The starting design is a 94-residue minibinder set against a glyoxalase/bleomycin resistance protein/dioxygenase from Sphingomonadales.

Starting design: GREFTDKEFEKLEKIIKEYKEKIKKSKNKDKVIKKLAARMVKAAKKMDDESVQRLMKIVEKIFADDPDSLARFFVFFMGLFFSADEAQLDKLIQ

Target: MPIGGIESVVYGVDDLDVSARFYDDFGLKAVRRSDAEVVYRLDEGSRVVLRHAEDPSLPPRHYDGCGVRETFYGVDSREELAHYAERIGADRELRWSGDGDTIHFLADGGIPLGLRLWRRQPVVYAPDPVNAPDNVKRLNQHRRWRVRAVPKTINHVVWRVADIHACFAFFRDRLDFRMTDYQKDAGVFGRPAAAAQHHTVYFQKFDALPPFTQGFDHIAFGVEDIDEIYAGWNYMERRGHRNPLGGVGRHRIASALFCYFDAPCGGMAEYGADTDYLDDNWVPRVWEARFGGFMWTSRVLPFLPEELSWEVSLDQSALPQGAIPVKVRYPAEPAVDSHG

Backbone model:
């Protein structure tokens, strides 16, 4: 199988204890703690690893400050891992781990990546059913009482880069990614061909969007529903963690519910839920950047228009070169939008 | 935040129009748009929500014929509003 998701991310941090407290409060479960590192494991089998920023095991910095220093995507067979190693190694240095299960390399933009032999575990999502007048899904039962969020998956990693097209082209050509949406002159969303989630990577043009610096922007983690997001938000705020975007909202691109926190380990961490799922029948859209970020927020953002004044475009002629695959490794199934 | 007066909006509108002409003539439009956004964020942080909405309508009206610059302005405005302190805004305005 080709790349199916994120196996792990490795942080370089200034203060391991402070960083671990953040991810403990955020709802990740540590499986190892030492003076040198803290390792969290999510239900899908993915990992968040914290190490000191000067740990010699980390690849060289490609941006200033703390944050993710290396990202590993999972590949579930040695045949596929070898295939990627040959394709990536054709024009750049590539290092195999001693056990032969991992390769390390630099993506375009200088982003340290790896591929690791890994089989993702399916997770159980069981949000409470939603009642409506004349559509009762929960009878004689109350909703589950949540105290906090417990993320189950690593959904995507976001990079602020100088050249979003070059960065995405590497992922498309070497890692079998597909573009899923395009923000005009601001960003590119992508997913691995074998994964249906709207995006596993987002490349933000660093000088088009805040904070206007190159580097690691954020990780999104999967939770069940809006109740879990709000419970997690309350839990985090009671412990002093800052939400920089003013609450909970829904993105227009990907439809995902969101809640962000500034992380002392660098960038932000995001709870996400209810993202779109795609196959190869999906055609990327061209978004004006103002419209792509927010559908609604829990606190009104007075600088956003109440009414939609700009259109999202389905005009494929405005897409960058290579947005629609010429040849797919995993042919699309018959169109699912056959009801009209 | 507080309600801005009609006279305060007249001054802001004059500034926005001046920047539109600078943007039109500039070889580095993003730099000039960032300066305008920083000035508007500095003002908007003093405003109540209704005044912020009014400011945005003025910007939209003035930039109606330049949607690319308008889009860049709102992106910069949003980011600066969430992330910039007064010293950072002052540096951008200079």
């Amino acid at each position: 199988m080709p790349i199916g998701g994120i196996e792990s991310v490795v942080y370089g941090v200034d203060d391991l204890d402070v960083s671990a407290r953040f991810y403990d409060d955020f709802g990740l479960k540590a499986v190892r703690r030492s003076d040198a590192e803290v390792v969290y494991r999510l239900d899908e089998g993915s990992r968040v690893v914290l190490r000191h920023a000067e740990d010699p095991s980390l690849p060289p910095r490609h941006y200033d400050g703390c944050g993710v220093r290396e990202t590993f995507y999972g590949v579930d067979s040695r045949e596929e891992l070898a295939h990627y190693a040959e394709r990536i190694g054709a024009d750049r240095e590539l290092r195999w781990s001693g056990d032969g299960d991992t390769i390390h390399f630099l993506a375009d933009g200088g982003i340290p990546l790896g591929l690791r032999l890994w089989r993702r575990q399916p997770v159980v999502y069981a949000p409470d059913p939603v009642n409506a007048p004349d559509n009762v899904k929960r009878l004689n039962q109350h909703r589950r009482w949540r105290v906090r969020a417990v993320p189950k998956t690593i959904n995507h990693v976001v990079w602020r880069v100088a050249d979003i097209h070059a960065c995405f082209a590497f992922f498309r050509d070497r890692l079998d990614f597909r573009m899923t949406d395009y923000q005009k002159d601001a960003g590119v969303f992508g997913r691995p061909a074998a994964a249906a989630q709207h995006h596993t990577v987002y490349f933000q043009k660093f000088d088009a969007l805040p904070p206007f610096t190159q580097g690691f922007d954020h990780i999104a983690f999967g939770v069940e529903d809006i109740d879990e997001i709000y419970a997690g938000w309350n839990y985090m705020e009671r412990r002093g963690h800052r939400n920089p975007l003013g609450g909970v909202g829904r993105h227009r691109i990907a439809s995902a519910l969101f809640c962000y926190f500034d992380a002392p380990c660098g960038g932000m961490a995001e709870y996400g839920a209810d993202t779109d799922y795609l196959d190869d029948n999906w055609v990327p859209r061209v978004w004006e950047a103002r419209f792509g970020g927010f559908m609604w927020t829990s606190r009104v953002l007075p600088f956003l228009p109440e009414e939609l004044s700009w259109e999202v475009s389905l005009d494929q002629s405005a897409l960058p070169q290579g947005a629609i695959p010429v040849k797919v490794r995993y042919p699309a199934e018959p169109a699912v939008d056959s009801h009209g | 935040g507080r309600e801005f007066t009609d006279k305060e909006f007249e001054k802001l509108e004059k500034i926005i129009k001046e920047y539109k002409e600078k943007i039109k003539k500039s070889k580095n439009k993003d730099k000039v748009i960032k300066k305008l956004a920083a000035r508007m964020v500095k003002a908007a942080k003093k405003m109540d929500d209704e005044s912020v909405q009014r400011l945005m309508k003025i910007v939209e009206k003035i930039f109606a014929d330049d949607p690319d610059s308008l889009a860049r302005f709102f992106v910069f405005f949003m980011g600066l509003f969430f992330s910039a302190d007064e010293a950072q805004l002052d540096k951008l305005i200079q």

The binder's helix 4 lies across a site made mostly of loops, touching target residues that include K184, F212, L245, R290 and F303. Helix 3 meets the target's P302 and F303, and helix 2 reaches F212. Throughout, residues numbered up to 94 are the binder's, and higher numbers are the target's. All structures and binding effects are computed, so experiments might show something different.

Round 1 makes M56R in helix 3, where methionine rests on the target's F303. Does M56R weaken binding?

Prediction: Yes, it does. The variant cannot be placed reliably, but a charge probably suits this nonpolar contact poorly.

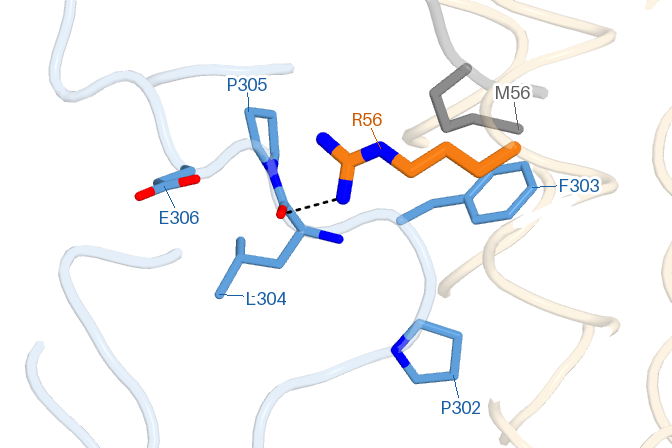
M56R near target F303, with the old side chain gray, the new one orange and target residues blue. Throughout, dashed lines are the polar contacts of just the one model drawn; the description keeps to bonds found in a majority of the models.

Round 2 alters helix 4, where A71 touches the target's E288, F77 touches F303, and F82 touches L245, L301 and F303. What consequence does A71K/F77M/F82Q have for binding?

Prediction: Binding becomes weaker. No dependable structure emerges. Lost hydrophobic packing is plausible, though no single mutation can be blamed.

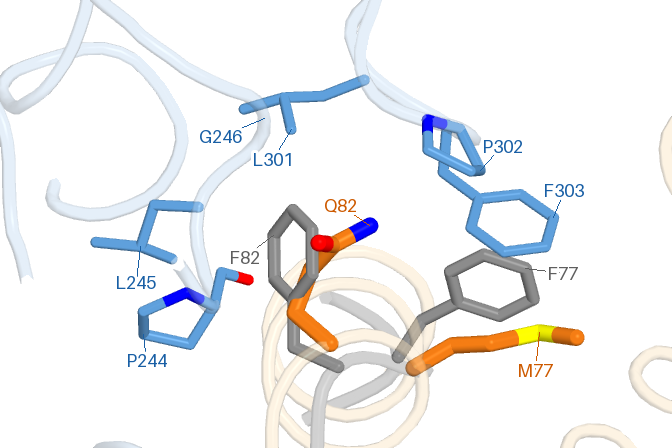
F82Q and F77M beside target L245, L301 and F303.

Round 3 makes F74E in helix 4, replacing a ring that lies against the target's R290. Does this disrupt association?

Prediction: No, association is essentially unaffected. E74 keeps the contact and adds a salt bridge to R290, perhaps compensating for the ring, while A71 leaves E288. The starting design is retained.

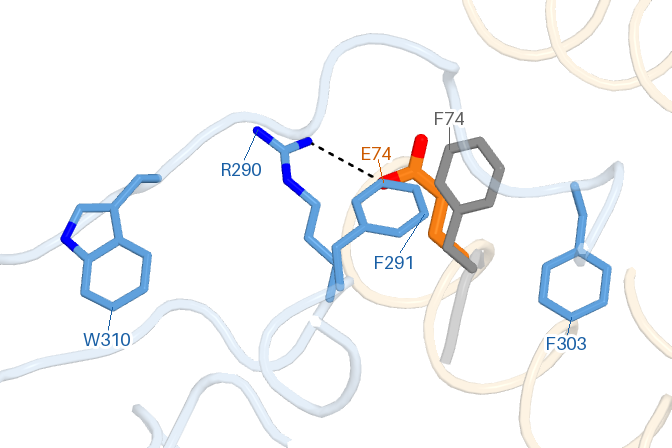
F74E beside target R290.

Round 4 makes G79A in helix 4, where glycine grazes the target's P210. Is binding diminished in this variant?

Prediction: Yes, greatly. Its position on the target is uncertain, but there may be no room here even for a methyl group.

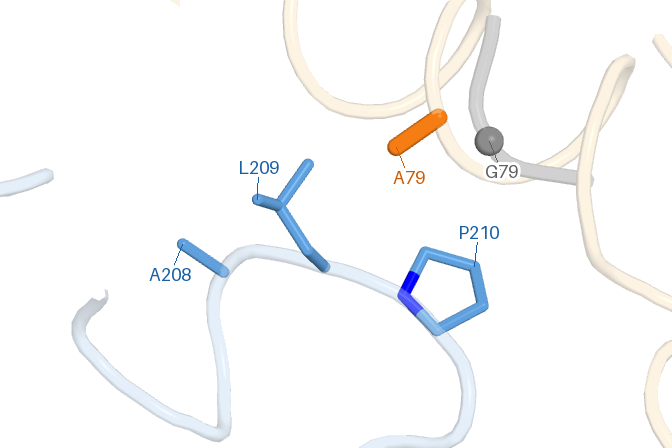
G79A near target A208, L209 and P210.

Round 5 makes Q53R in helix 3, where glutamine touches the target's P302. Could this cost the binder some grip?

Prediction: No, the grip stays much as before. Arginine also touches P302, and its charge finds no apparent partner. The mutation is not kept.

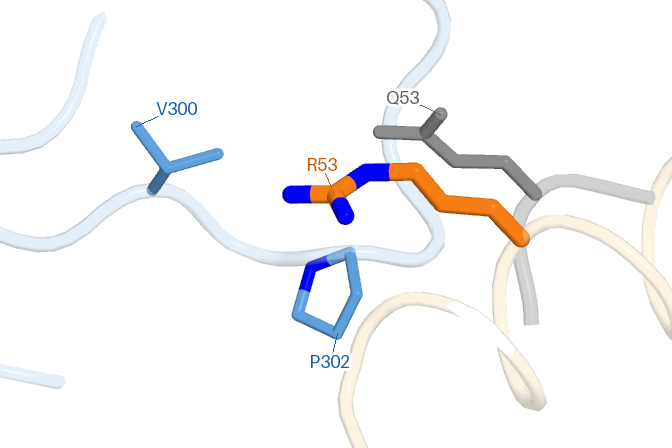
Q53R near target V300 and P302.

Round 6 makes F81W in helix 4, where phenylalanine meets the target's F303. Does F81W weaken binding?

Prediction: No, it strengthens it. Tryptophan reaches both P302 and F303, so its larger ring likely covers more nonpolar surface. This becomes the best design so far.

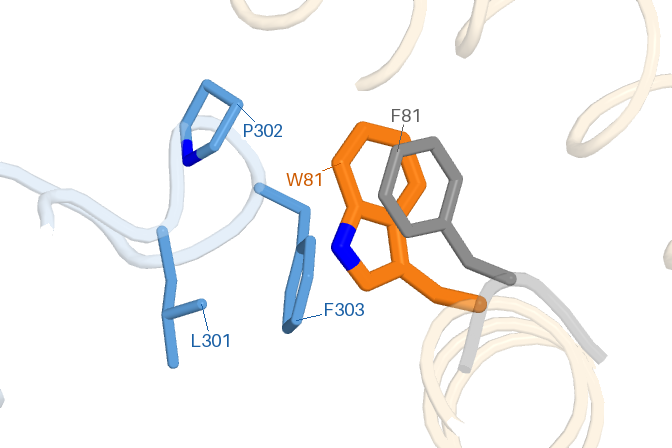
F81W beside target L301, P302 and F303.

Round 7 adds K34V in helix 2, where lysine leans on the target's F212. What consequence does this have for binding?

Prediction: Little or none. Valine preserves the contact, suggesting that a short hydrocarbon suffices here. V75 gains contact with R290 while L80 loses F212, and K34V is set aside.

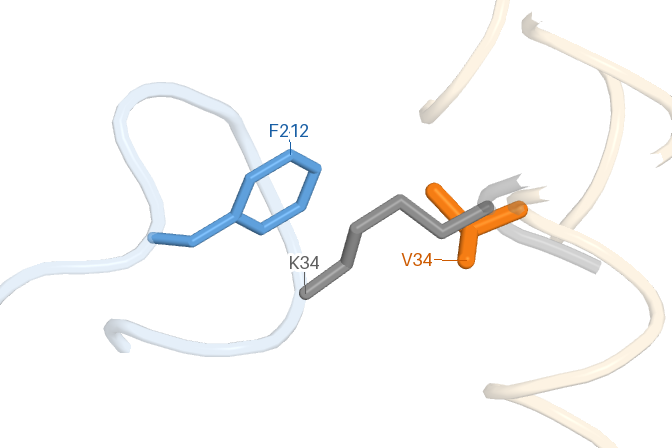
K34V beside target F212.

Round 8 makes D49N/E60D/F82M. In helix 3, D49 touches the target's P302 and E60 forms a salt bridge with R290, while F82 sits among L245, F294, L301 and F303. Does the combination disrupt association?

Prediction: No, association is about the same. N49 retains P302, D60 scarcely reaches R290, and M82 holds only L245 and F294. The contacts do not explain why these losses are tolerated. None of the mutations is kept.

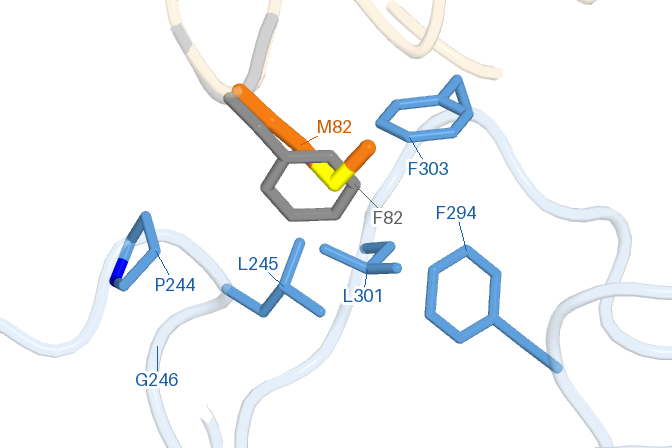
F82M among target L245, F294, L301 and F303.

Round 9 makes A71N in helix 4, where alanine now only brushes the target's E288. Is binding diminished?

Prediction: No; it is enhanced. Asparagine lies against K184 and hydrogen-bonds to D185 and the backbones of K184 and A289, while binder D68 regains a salt bridge to K184. The amide seems well matched to this polar patch, and A71N is carried forward with F81W.

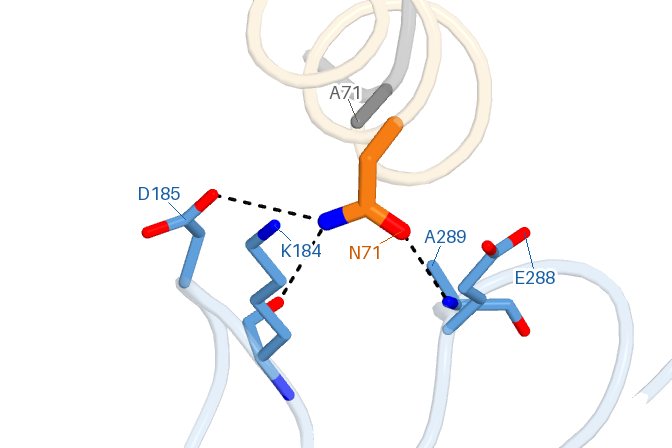
A71N among target K184, D185, E288 and A289.

Round 10 makes F74L, again replacing the ring against the target's R290. Could this cost some grip?

Prediction: Yes, the grip loosens. Leucine still touches R290, but N71 loses its hydrogen bond to K184, even as the F82 backbone gains one to R242. Leucine may suffer from offering arginine neither an aromatic face nor a negative charge.

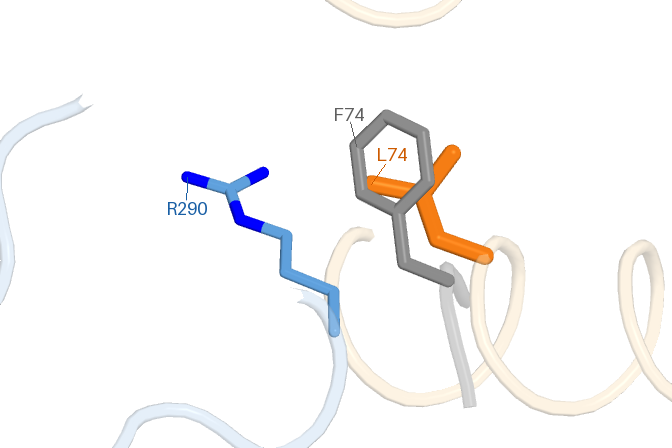
F74L beside target R290.

Round 11 makes D49V in helix 3, where aspartate meets the target's P302. Does D49V weaken binding?

Prediction: No, binding looks unaffected. Valine keeps the contact, and Q53 gains hydrogen bonds to the backbones of P302 and L304. The charge at position 49 appears dispensable, but the best design so far stays as it is.

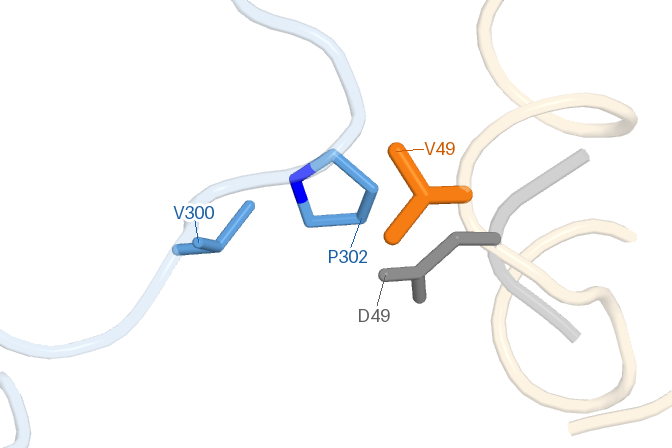
D49V near target V300 and P302.

Round 12 makes K34F, where lysine touches the target's F212 and now hydrogen-bonds to the D207 backbone. What does this do to binding?

Prediction: Binding becomes weaker. Phenylalanine keeps F212 but loses the hydrogen bond. Valine cannot make that bond either and is tolerated in an earlier design, so the ring's bulk may also matter.

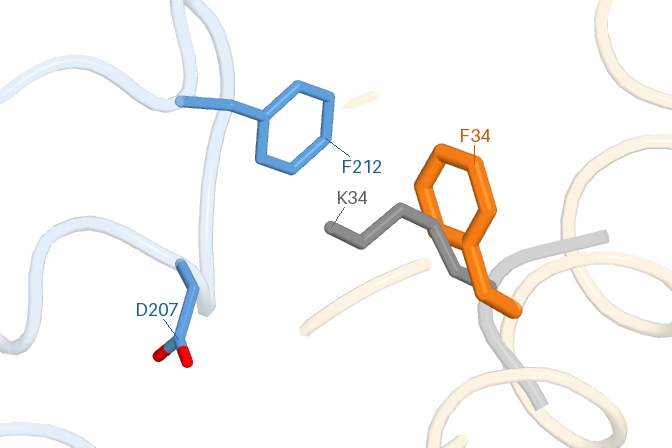
K34F near target D207 and F212.

Round 13 makes S83F at the end of helix 4, where serine touches the target's P210. Does S83F disrupt association?

Prediction: No, association is promoted. The ring contacts L209, P210, P244, L245 and M268, apparently filling a hydrophobic pocket that serine leaves open. S83F joins the best design so far.

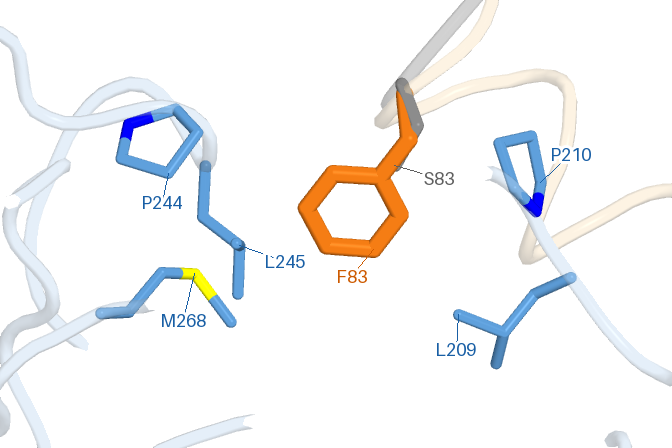
S83F among target L209, P210, P244, L245 and M268.

Round 14 makes Q53M, where glutamine now just skims the target's P302. Is binding diminished in this variant?

Prediction: Yes, diminished. Methionine settles against P302, and V75 and F76 gain packing. However, N71 loses its hydrogen bond to K184, and R72 loses its packing and salt bridge with D185. These distant losses may outweigh the gains.

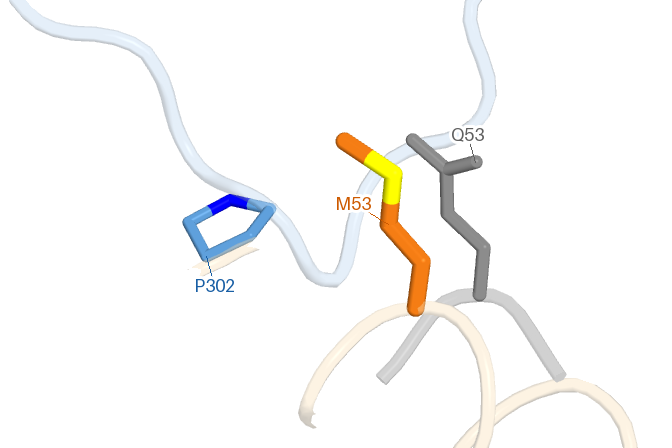
Q53M beside target P302.

Round 15 makes F82M alone, replacing the ring among the target's L245, F294, L301 and F303. Could this cost some grip?

Prediction: No, the grip stays about as before. Methionine touches only L245 and F294, which may be enough nonpolar packing. The best design so far keeps F82.

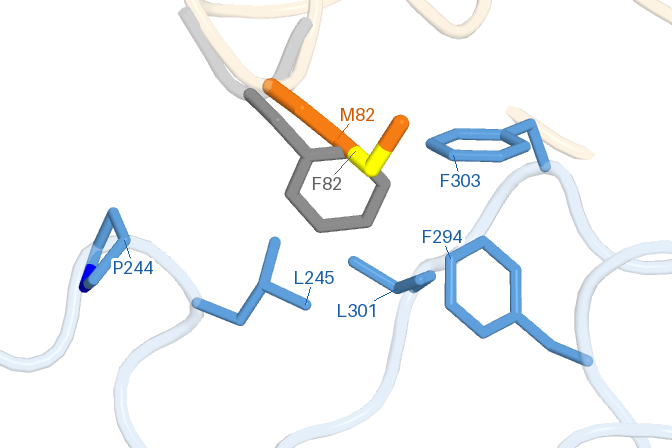
F82M near target P244, L245, F294, L301 and F303.

Round 16 makes R72K/F74Y/A84L. In helix 4, R72 forms a salt bridge with the target's D185 and F74 lies against R290, while A84, in the following loop, grazes P210. Does the combination weaken binding?

Prediction: No, it strengthens it. K72 touches D185 without the salt bridge, Y74 stays on R290, and L84 rests against P210. V75 gains D185, while L80 loses P210 and L92 loses F212. Leucine's added surface may help, but the effects cannot be separated. All three mutations are kept.

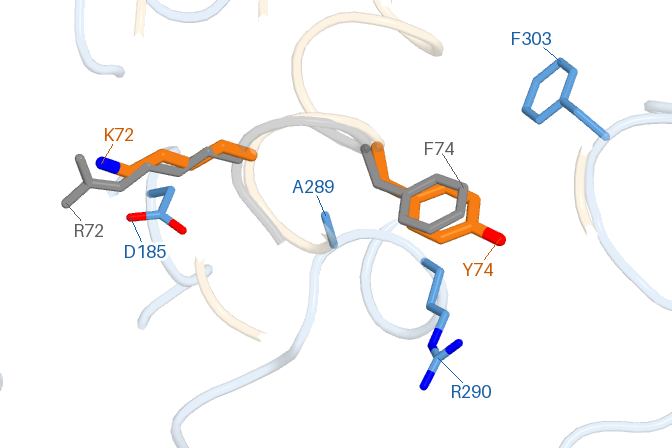
F74Y and R72K near target D185, A289 and R290.

Round 17 makes Y74R, replacing the tyrosine against the target's R290. What consequence does this have for binding?

Prediction: Binding becomes much weaker. R74 still touches R290, bringing two positive charges together. E60 loses its salt bridge to R290, and N71 parts from K184. Repulsion probably outweighs the new contacts made by V75, F76 and F82.

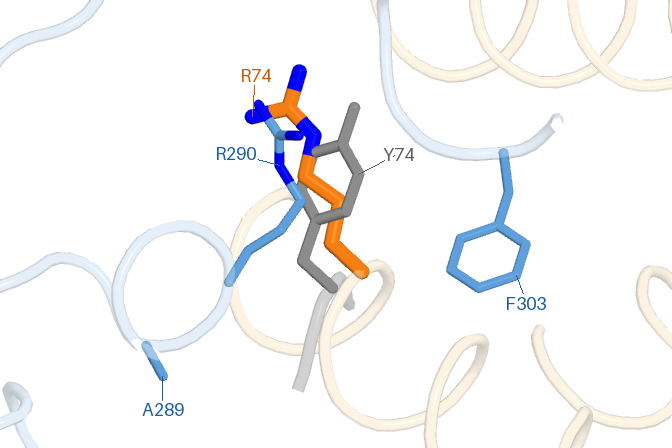
Y74R near target A289, R290 and F303.

The best design overall comes from round 16. It carries A71N/R72K/F74Y/F81W/S83F/A84L and is predicted to bind far better than the start, with a confidently modelled interface.

Final design: GREFTDKEFEKLEKIIKEYKEKIKKSKNKDKVIKKLAARMVKAAKKMDDESVQRLMKIVEKIFADDPDSLNKFYVFFMGLWFFLDEAQLDKLIQ

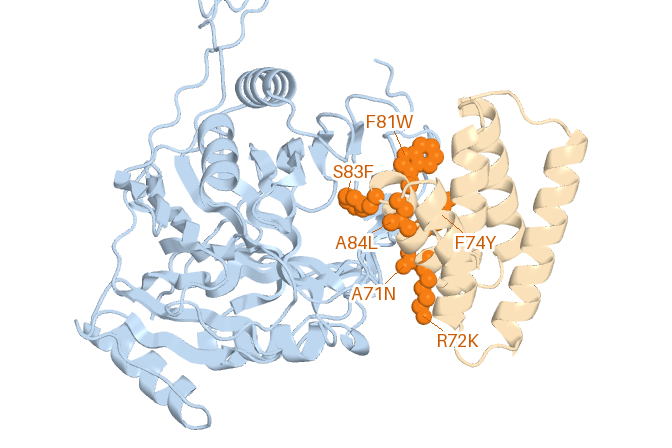
The final complex, with the target pale blue, the binder pale orange and side chains that differ from the start as orange spheres.

For this target, the predictions favor a largely hydrophobic helix 4 with a polar anchor. Binder W81 covers the target's P302 and F303, supported by V52, M56, F77 and M78, while F83 fills the pocket between P210, L245 and M268. N71 supplies the anchor through hydrogen bonds to K184, D185 and A289, flanked by salt bridges from D68 to K184 and E60 to R290. Position 74 suits an aromatic ring or glutamate facing R290. Position 82 accepts phenylalanine or methionine, and position 49 is permissive. K72, Y74 and L84 are favored only as a set.

The predictions argue against arginine at 56, leucine at 74, phenylalanine at 34 and methionine at 53. Most strongly, they favor keeping glycine at 79 and avoiding a positive charge at 74, next to the target's R290.